Single swaps in an antibody Fv directed at an HPt domain-containing protein

The target is an HPt domain-containing protein from Planctomycetota, possibly a single domain of it.

Target sequence: MSSDDINLFTALSVFIRNAPRHIDRIIDAAEMEDMPRVEELAAKLSVCSDMAQLAGFVERAKDIIVAARERKPAVVRNLADGLKQAFEQMINFIDQTAVEQRLELEETSGAII

Starting Fv, numbered sequentially along its heavy (H:) and light (L:) chains: VH: QVQLVQSGGGLVKPGGSLRLSCAASGFTFSKHEMSWIRQAPGKGLEWVSDITGLFDLTEYADFVKGRLTISRDNVKNSMYLHMNSLRVEDTAVYYCARTKNEAYVWGQGTLVTVSA VL: EIVMTQSPGTLSLSPGETATLSCRASQMDPLPSLAWYQQRRGQAPRLLIYGASNRDTDTPDRFRGSGSGTDFILTISRLEPEDFAVYYCQYTSFPPTTFGQGTKLEIK

Here is the predicted structure of the unmutated complex.
């Protein structure tokens, strides 16, 4: 395993661990209509997402930044909800893949009669 | 108005257990990160644990991992700190906090005394 | 883990003077988040500054936060008697969200 692979795995693990907290903070700032704060939080998310090579989350963070700069609170709130949903989908996909791999391993291990 | 009302502290012997409670009102509890911070008598502030609103994910300071468990009940708008295997060095005022703007809004504090 | 180091440990001043409190992070975070709290004797901490430089709604304008990178400053102009307390900085970006050891601001 190369050092680049280890660095990416670490960055992805850090992202998964911290993203729920960060998304909660973005949603809270959006509800308070604190657009400068939304920009700052979304910029941090963009950096973390880029380190983990999650281009979809980088683009979502950029869309939030643009909407916050344009002072569009309702658009920001909708985008933040979309960000939460995208994260939930990613976690569900990861969990489903891990379950499928475990079941395949159990089938190959337990298939010997 | 935001209120965090704490309870459940007291005197306990080493190796004992306590459950601290933090009842919240004045905000949408289920959407907010909540934290525990402690302060030993005459000492500084020390972060203990937090729990997110999204998926109830938890993090713990290294010194308390395995002994303390944070949880939340969104129906009762309450957060808990389940404390087990308590040591004398766990003696402190324990604060619950709600995160606002990446900073804390604090409860009044609950004293936990661990003494033989 | 980022360690926050505050200086001085104790600062002795008179009302009307200006206090300068320092907080230094042990390593660079490209987008750090920092809070300042006041704690009067026997009370819970109170938020003063979030995001290094933003005053909370109840924070008087004589409190000013500044700094970036690893070096952060809390300035308290025109000290009032109620300002004599302990002040903590906190790294708030990601857990562990560590606190500095505190600066005691006491009346000379």
């Amino acid at each position: 395993m190369s050092s680049d692979d280890i660095n990416l795995f670490t960055a992805l693990s850090v992202f998964i661990r911290n993203a729920p907290r960060h998304i909660d903070r973005i949603i809270d700032a959006a509800e308070m209509e604190d657009m400068p704060r939304v920009e700052e939080l979304a910029a941090k998310l963009s950096v973390c997402s880029d380190m983990a090579q999650l281009a979809g989350f980088v683009e979502r963070a950029k869309d939030i930044i643009v909407a916050a700069r344009e002072r569009k609170p309702a658009v920001v709130r909708n985008l933040a909800d979309g960000l939460k949903q995208a994260f939930e989908q990613m976690i569900n996909f990861i969990d489903q893949t891990a379950v499928e791999q475990r079941l395949e391993l159990e089938e190959t291990s337990g298939a010997i009669i | 108005q935001v209120q965090l009302v704490q309870s459940g502290g007291g005197l306990v012997k080493p190796g004992g257990s306590l459950r601290l409670s933090c009842a919240a009102s004045g905000f949408t509890f289920s959407k907010h990160e909540m934290s525990w911070i402690r302060q030993a008598p005459g000492k500084g502030l020390e972060w203990v644990s937090d729990i997110t609103g999204l998926f109830d994910l938890t993090e713990y300071a290294d010194f308390v991992k395995g002994r303390l468990t944070i949880s939340r009940d969104n129906v009762k708008n309450s957060m808990y700190l389940h404390m087990n295997s308590l040591r004398v060095e766990d003696t402190a005022v324990y604060y619950c906090a709600r995160t606002k703007n990446e900073a804390y809004v604090w409860g009044q504090g609950t004293l936990v005394t661990v003494s033989a | 883990e980022i360690v926050m180091t505050q200086s001085p440990g104790t600062l002795s001043l008179s009302p009307g003077e200006t206090a300068t409190l320092s907080c230094r992070a042990s390593q660079m975070d490209p987008l750090p988040s920092l809070a300042w709290y006041q704690q009067r004797r026997g009370q819970a901490p109170r938020l003063l500054i979030y995001g290094a430089s933003n005053r909370d709604t109840d924070t008087p304008d004589r409190f000013r936060g500044s700094g970036s990178g690893t070096d952060f400053i809390l300035t308290i102009s025109r000290l009032e008697p109620e300002d004599f307390a302990v002040y903590y900085c906190q790294y708030t970006s990601f857990p562990p969200t560590t606190f500095g050891q505190g600066t005691k601001l006491e009346i000379k």

Binding has not been measured; every structure and outcome here is a computed prediction.

Upon the swap H:His32Arg in CDR-H1, the complex is predicted to form more readily. The starting Fv has no reliable placement on the target, and the new arginine makes no persistent contact, so the contacts do not explain the gain. This variant becomes the working design.

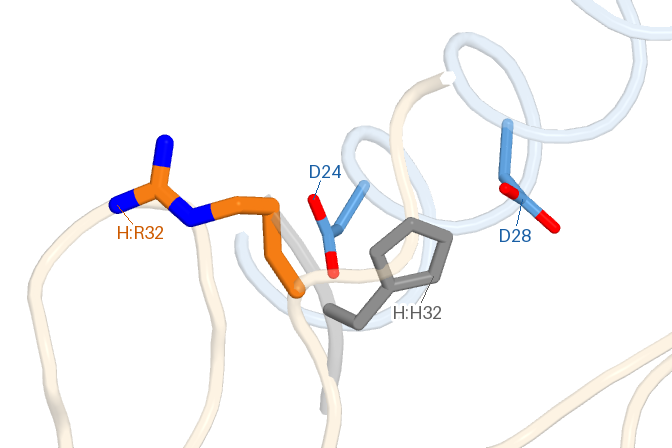
H:His32Arg with target Asp24 and Asp28, showing the old side chain in gray, the new one in orange and target residues in blue. Each close-up shows one of several predicted models, with close polar atoms joined by dashes; a bond that most other predictions lack is treated as absent in the text.

The H:Glu102Arg variant's predicted grip is far looser than before. This CDR-H3 glutamate forms salt bridges with target Arg25, Arg37 and Lys44 and lies against Leu41. With arginine, the model cannot settle on a binding position, probably because a positive charge now faces a positive cluster. The glutamate stays.

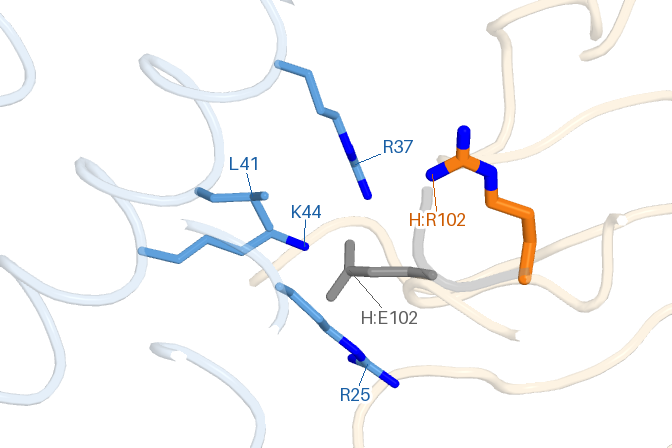
H:Glu102Arg laid onto the earlier design's pose, with target Arg25, Arg37, Leu41 and Lys44.

For H:Asn101Leu, also in CDR-H3, the prediction is a neutral change. The asparagine has a backbone hydrogen bond with target Arg37, whereas leucine rests against target Ala29, Met32, Asp34 and Arg37. The added packing may simply offset the lost bond, and the swap is not kept.

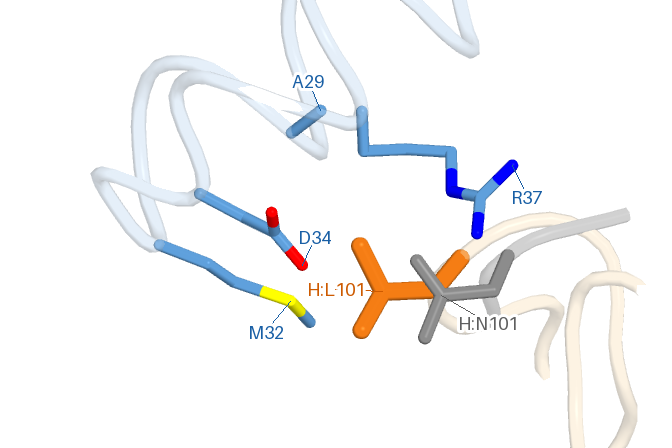
H:Asn101Leu with target Ala29, Met32, Asp34 and Arg37.

H:Glu33Phe is computed to be strongly unfavorable. The CDR-H1 glutamate lies along target Arg21 and pairs with its charge and that of Arg25. Phenylalanine leaves the Fv without a dependable docking position. An aromatic ring can stack on arginine, but here that seems a poor substitute for salt bridges, and H:Glu33 remains.

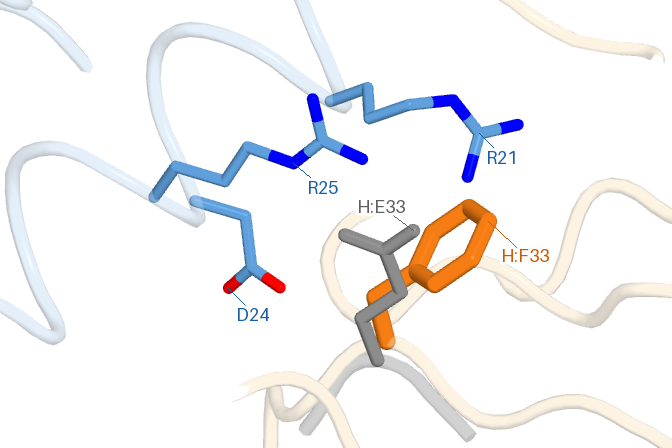
H:Glu33Phe laid onto the earlier design's pose, with target Arg21, Asp24 and Arg25.

Carrying L:Leu31Phe in CDR-L1, the binder is expected to bind about as before. Leucine touches target Lys44; phenylalanine also reaches Ala43 and Val47 and adds a backbone hydrogen bond with Lys44. These extra contacts bring no clear benefit, suggesting a tolerant position, and the working design keeps leucine.

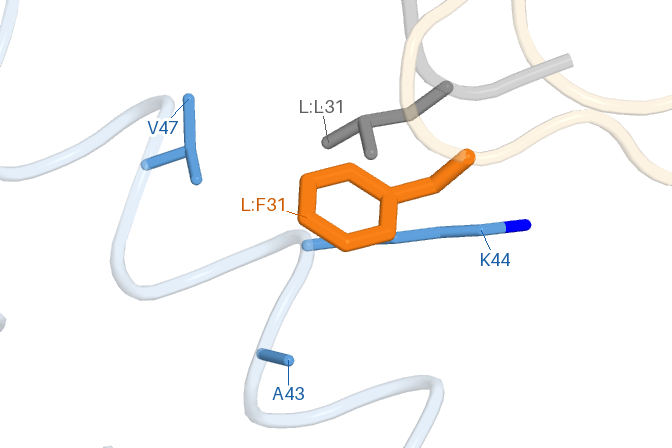
L:Leu31Phe with target Ala43, Lys44 and Val47.

With H:Lys100Val in place in CDR-H3, the binder is predicted to outbind the working design. Neither side chain holds a steady contact with the target in this comparison, so the cause is uncertain. Removing a positive charge near an arginine-rich surface may help, as may a change in the loop's preferred shape. The valine is carried forward alongside H:Arg32.

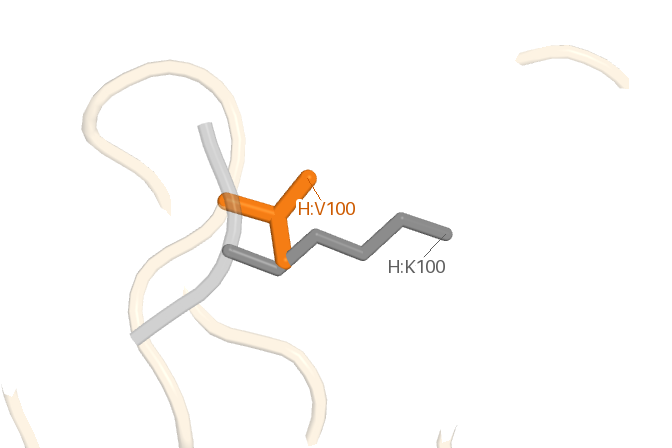
H:Lys100Val, with no target residue close enough to be drawn.

Upon H:Glu102Gln, the modelled complex forms far less readily. Glutamine is close to glutamate in size and can still hydrogen bond, but it cannot make the salt bridges to target Arg25, Arg37 and Lys44, and no convincing complex emerges. Taken with the arginine variant, this implies that the site needs the negative charge itself. H:Glu102 is retained.

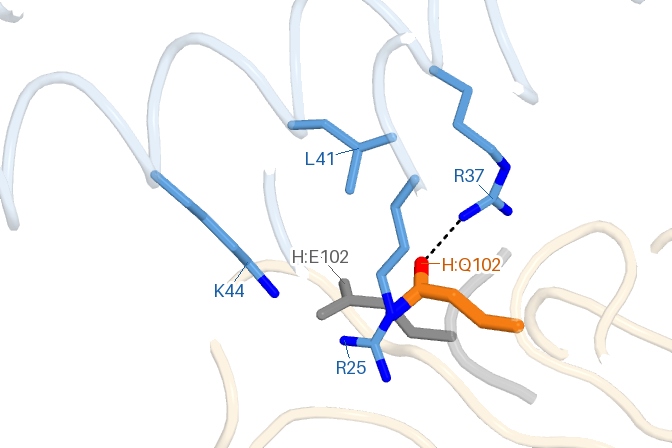
H:Glu102Gln with target Arg25, Arg37, Leu41 and Lys44.

The H:Asp50Gln variant's computed grip is much looser than that of the working design. The CDR-H2 aspartate forms a salt bridge with target Arg21, the arginine that H:Glu33 also engages. With glutamine, the Fv's placement becomes uncertain. Loss of charge is the likely cause, although the longer side chain could contribute, and the aspartate stays.

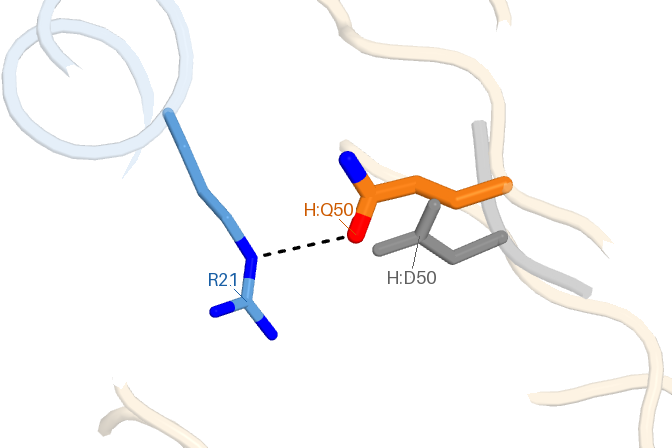
H:Asp50Gln with target Arg21.

For H:Leu54Phe in CDR-H2, the prediction is a large improvement. Leucine sits against target Pro20, Ile23 and Lys84, with a backbone hydrogen bond to Asp24. Phenylalanine preserves all of this and extends to target Phe87 and Glu88. Nearby, H:Phe55 gains contact with target Ile91, and H:Leu57 with target Arg17. The larger ring appears to fill a mostly nonpolar patch between helices and to seat the whole loop more closely. The swap joins the working design.

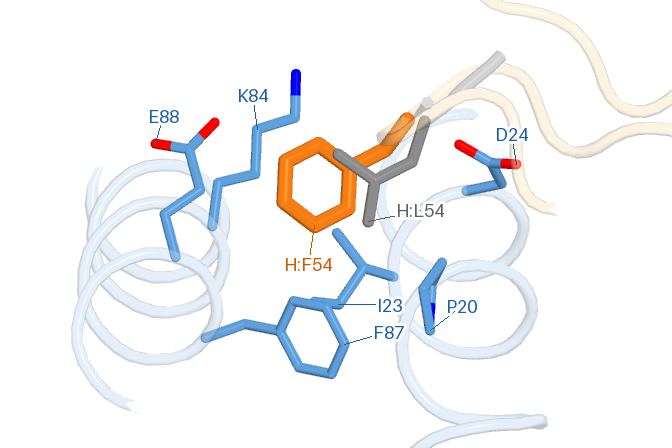
H:Leu54Phe with target Pro20, Ile23, Asp24, Lys84, Phe87 and Glu88.

H:Phe55Ser, at the next position, is modelled as strongly unfavorable. Phenylalanine covers target Pro20, Phe87 and Ile91, while serine reaches only Pro20. The small polar side chain presumably leaves this hydrophobic surface exposed, which suggests that the ring at H:54 cannot cover the patch alone. H:Phe55 is kept.

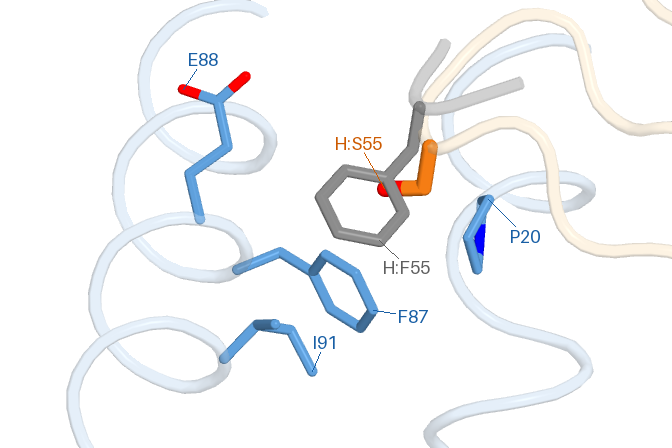
H:Phe55Ser with target Pro20, Phe87, Glu88 and Ile91.

Carrying H:Glu33Leu, the binder is expected to bind far less readily. The salt bridges to target Arg21 and Arg25 are lost, and the model again finds no reliable arrangement, even with H:Phe54 present. Aliphatic and aromatic replacements fare alike, which points to the missing carboxylate more than to side-chain shape. The working design is unchanged.

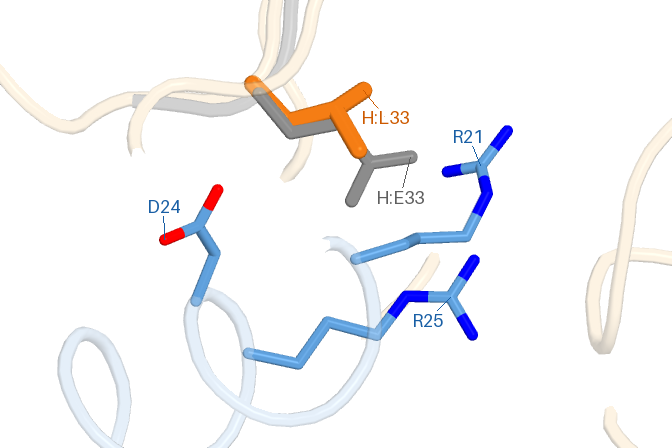
H:Glu33Leu with target Arg21, Asp24 and Arg25.

With H:Thr99Val in place in CDR-H3, the binder appears to match the working design in predicted binding. Threonine only grazes target Arg25 and Asp28. The similarly shaped valine makes no lasting contact, and H:Glu102 slips off target Leu41. Neither the hydroxyl nor that packing seems to matter much, and the swap is set aside.

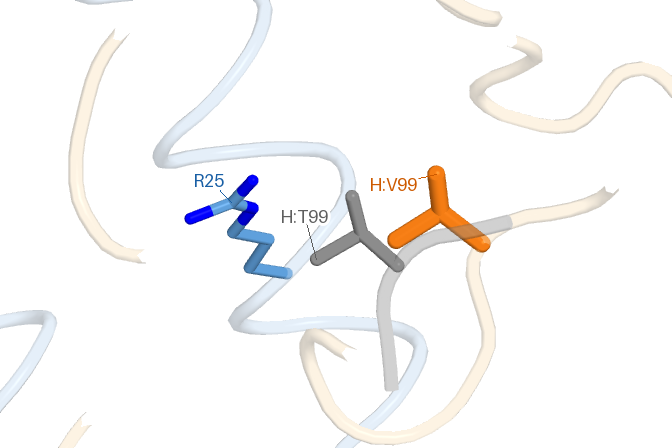
H:Thr99Val with target Arg25.

Upon H:Phe54Val, the complex is predicted to form much less readily. Valine touches target Asp24 and Lys84 but gives up Pro20, Ile23, Phe87, Glu88 and the backbone hydrogen bond. H:Phe55 also loses target Ile91, and H:Leu57 loses target Arg17; a new contact between L:Phe94 and target Arg21 does not compensate. Valine is hydrophobic but probably too short to span the patch, so phenylalanine stays.

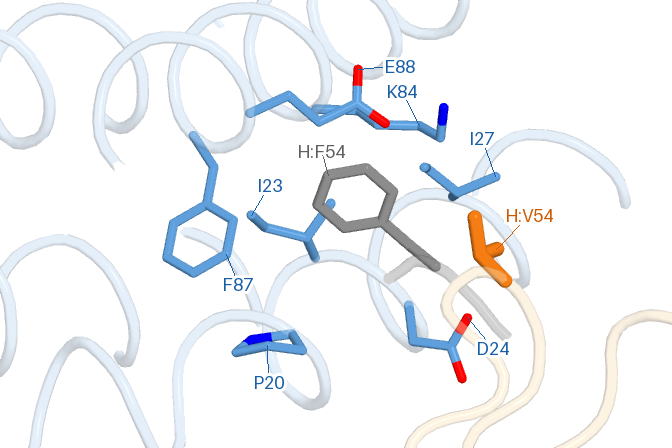
H:Phe54Val with target Pro20, Ile23, Asp24, Ile27, Lys84, Phe87 and Glu88.

The H:Glu102Arg variant, now built on the design containing H:Val100 and H:Phe54, has a far looser predicted grip. The salt bridges to target Arg25, Arg37 and Lys44 disappear, and the arginine merely brushes target Asp34. The binder shifts: H:Thr52 leaves target Pro20, and H:Phe54 leaves Pro20 and Ile23. H:Phe55 now meets target Asp24, and H:Val100 and H:Asn101 meet target Arg25. Better hydrophobic packing evidently cannot absorb the charge reversal, and the glutamate is retained.

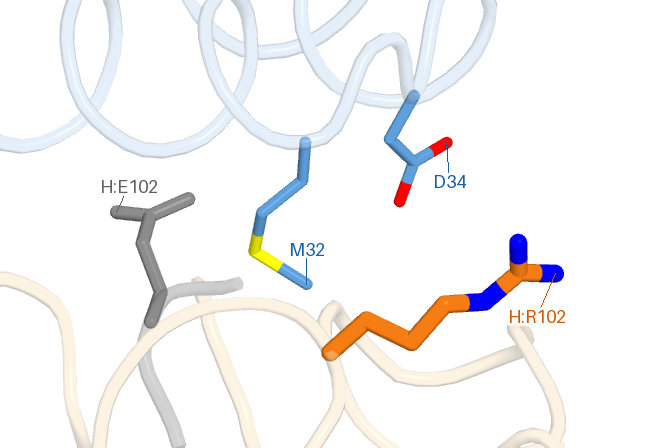
H:Glu102Arg with target Met32 and Asp34, the old binder laid onto the new pose.

For H:Phe54Glu, the prediction is a large setback. Glutamate keeps the backbone hydrogen bond to target Asp24, touches Asp24, Ile27 and Lys84, and forms a salt bridge with Lys84. However, it abandons target Pro20, Ile23, Phe87 and Glu88, while H:Thr52, H:Phe55 and H:Leu57 lose target Pro20, Ile91 and Arg17, respectively. H:Phe55 picks up target Ile23 and Lys84 instead. Across the residues tried at H:54, broad nonpolar coverage seems to count for more than an added ion pair, and the swap is dropped.

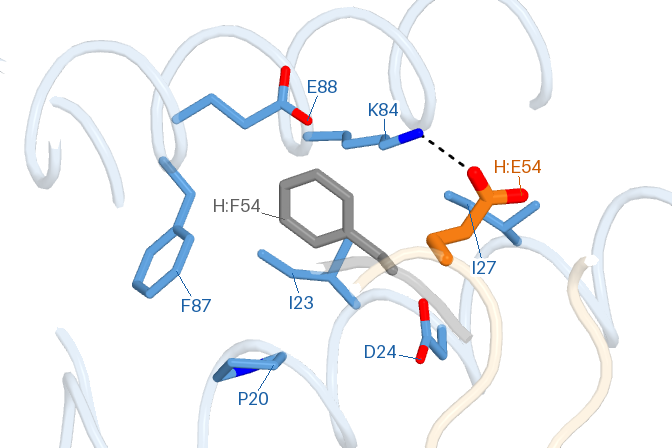
H:Phe54Glu with target Pro20, Ile23, Asp24, Ile27, Lys84, Phe87 and Glu88.

The best design overall combines H:His32Arg, H:Lys100Val and H:Leu54Phe. It is predicted to bind far better than the starting Fv, and its interface is modelled with confidence.

Final Fv: VH: QVQLVQSGGGLVKPGGSLRLSCAASGFTFSKREMSWIRQAPGKGLEWVSDITGFFDLTEYADFVKGRLTISRDNVKNSMYLHMNSLRVEDTAVYYCARTVNEAYVWGQGTLVTVSA VL: EIVMTQSPGTLSLSPGETATLSCRASQMDPLPSLAWYQQRRGQAPRLLIYGASNRDTDTPDRFRGSGSGTDFILTISRLEPEDFAVYYCQYTSFPPTTFGQGTKLEIK

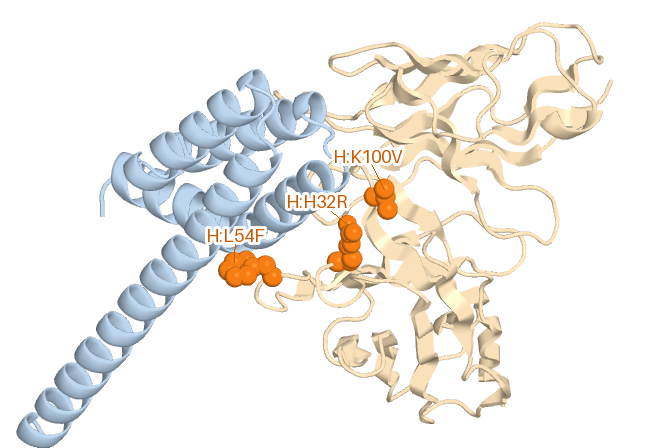
The whole final complex, with the target in pale blue, the binder in pale orange and the side chains that differ from the start as orange spheres.

On this largely helical site, the predictions favor acidic side chains facing the target's basic residues: H:Glu33 and H:Asp50 at Arg21, H:Glu33 also at Arg25, and H:Glu102 at Arg25, Arg37 and Lys44. They also favor large hydrophobic side chains at H:54 and H:55, with phenylalanine the best tried at each, over target Pro20, Ile23, Phe87 and Ile91.

Arginine is preferred to histidine at H:32, and valine to lysine at H:100. In the final model, H:Arg32 forms salt bridges with target Asp28 and Glu31, and H:Val100 lies against target Met32, although neither contact is steady when its swap is first made. The salt bridge from H:Glu59 to target Arg17 and the CDR-L3 contacts with target Asn18, Arg21, His22 and Arg25 also form part of the interface, but remain untested. H:99, H:101 and L:31 accept the hydrophobic swaps tried without clear gain or loss.

The predictions argue against neutralizing H:Glu33, H:Asp50 or H:Glu102, placing a positive charge at H:102, shortening or charging the side chain at H:54, and putting a small polar residue at H:55.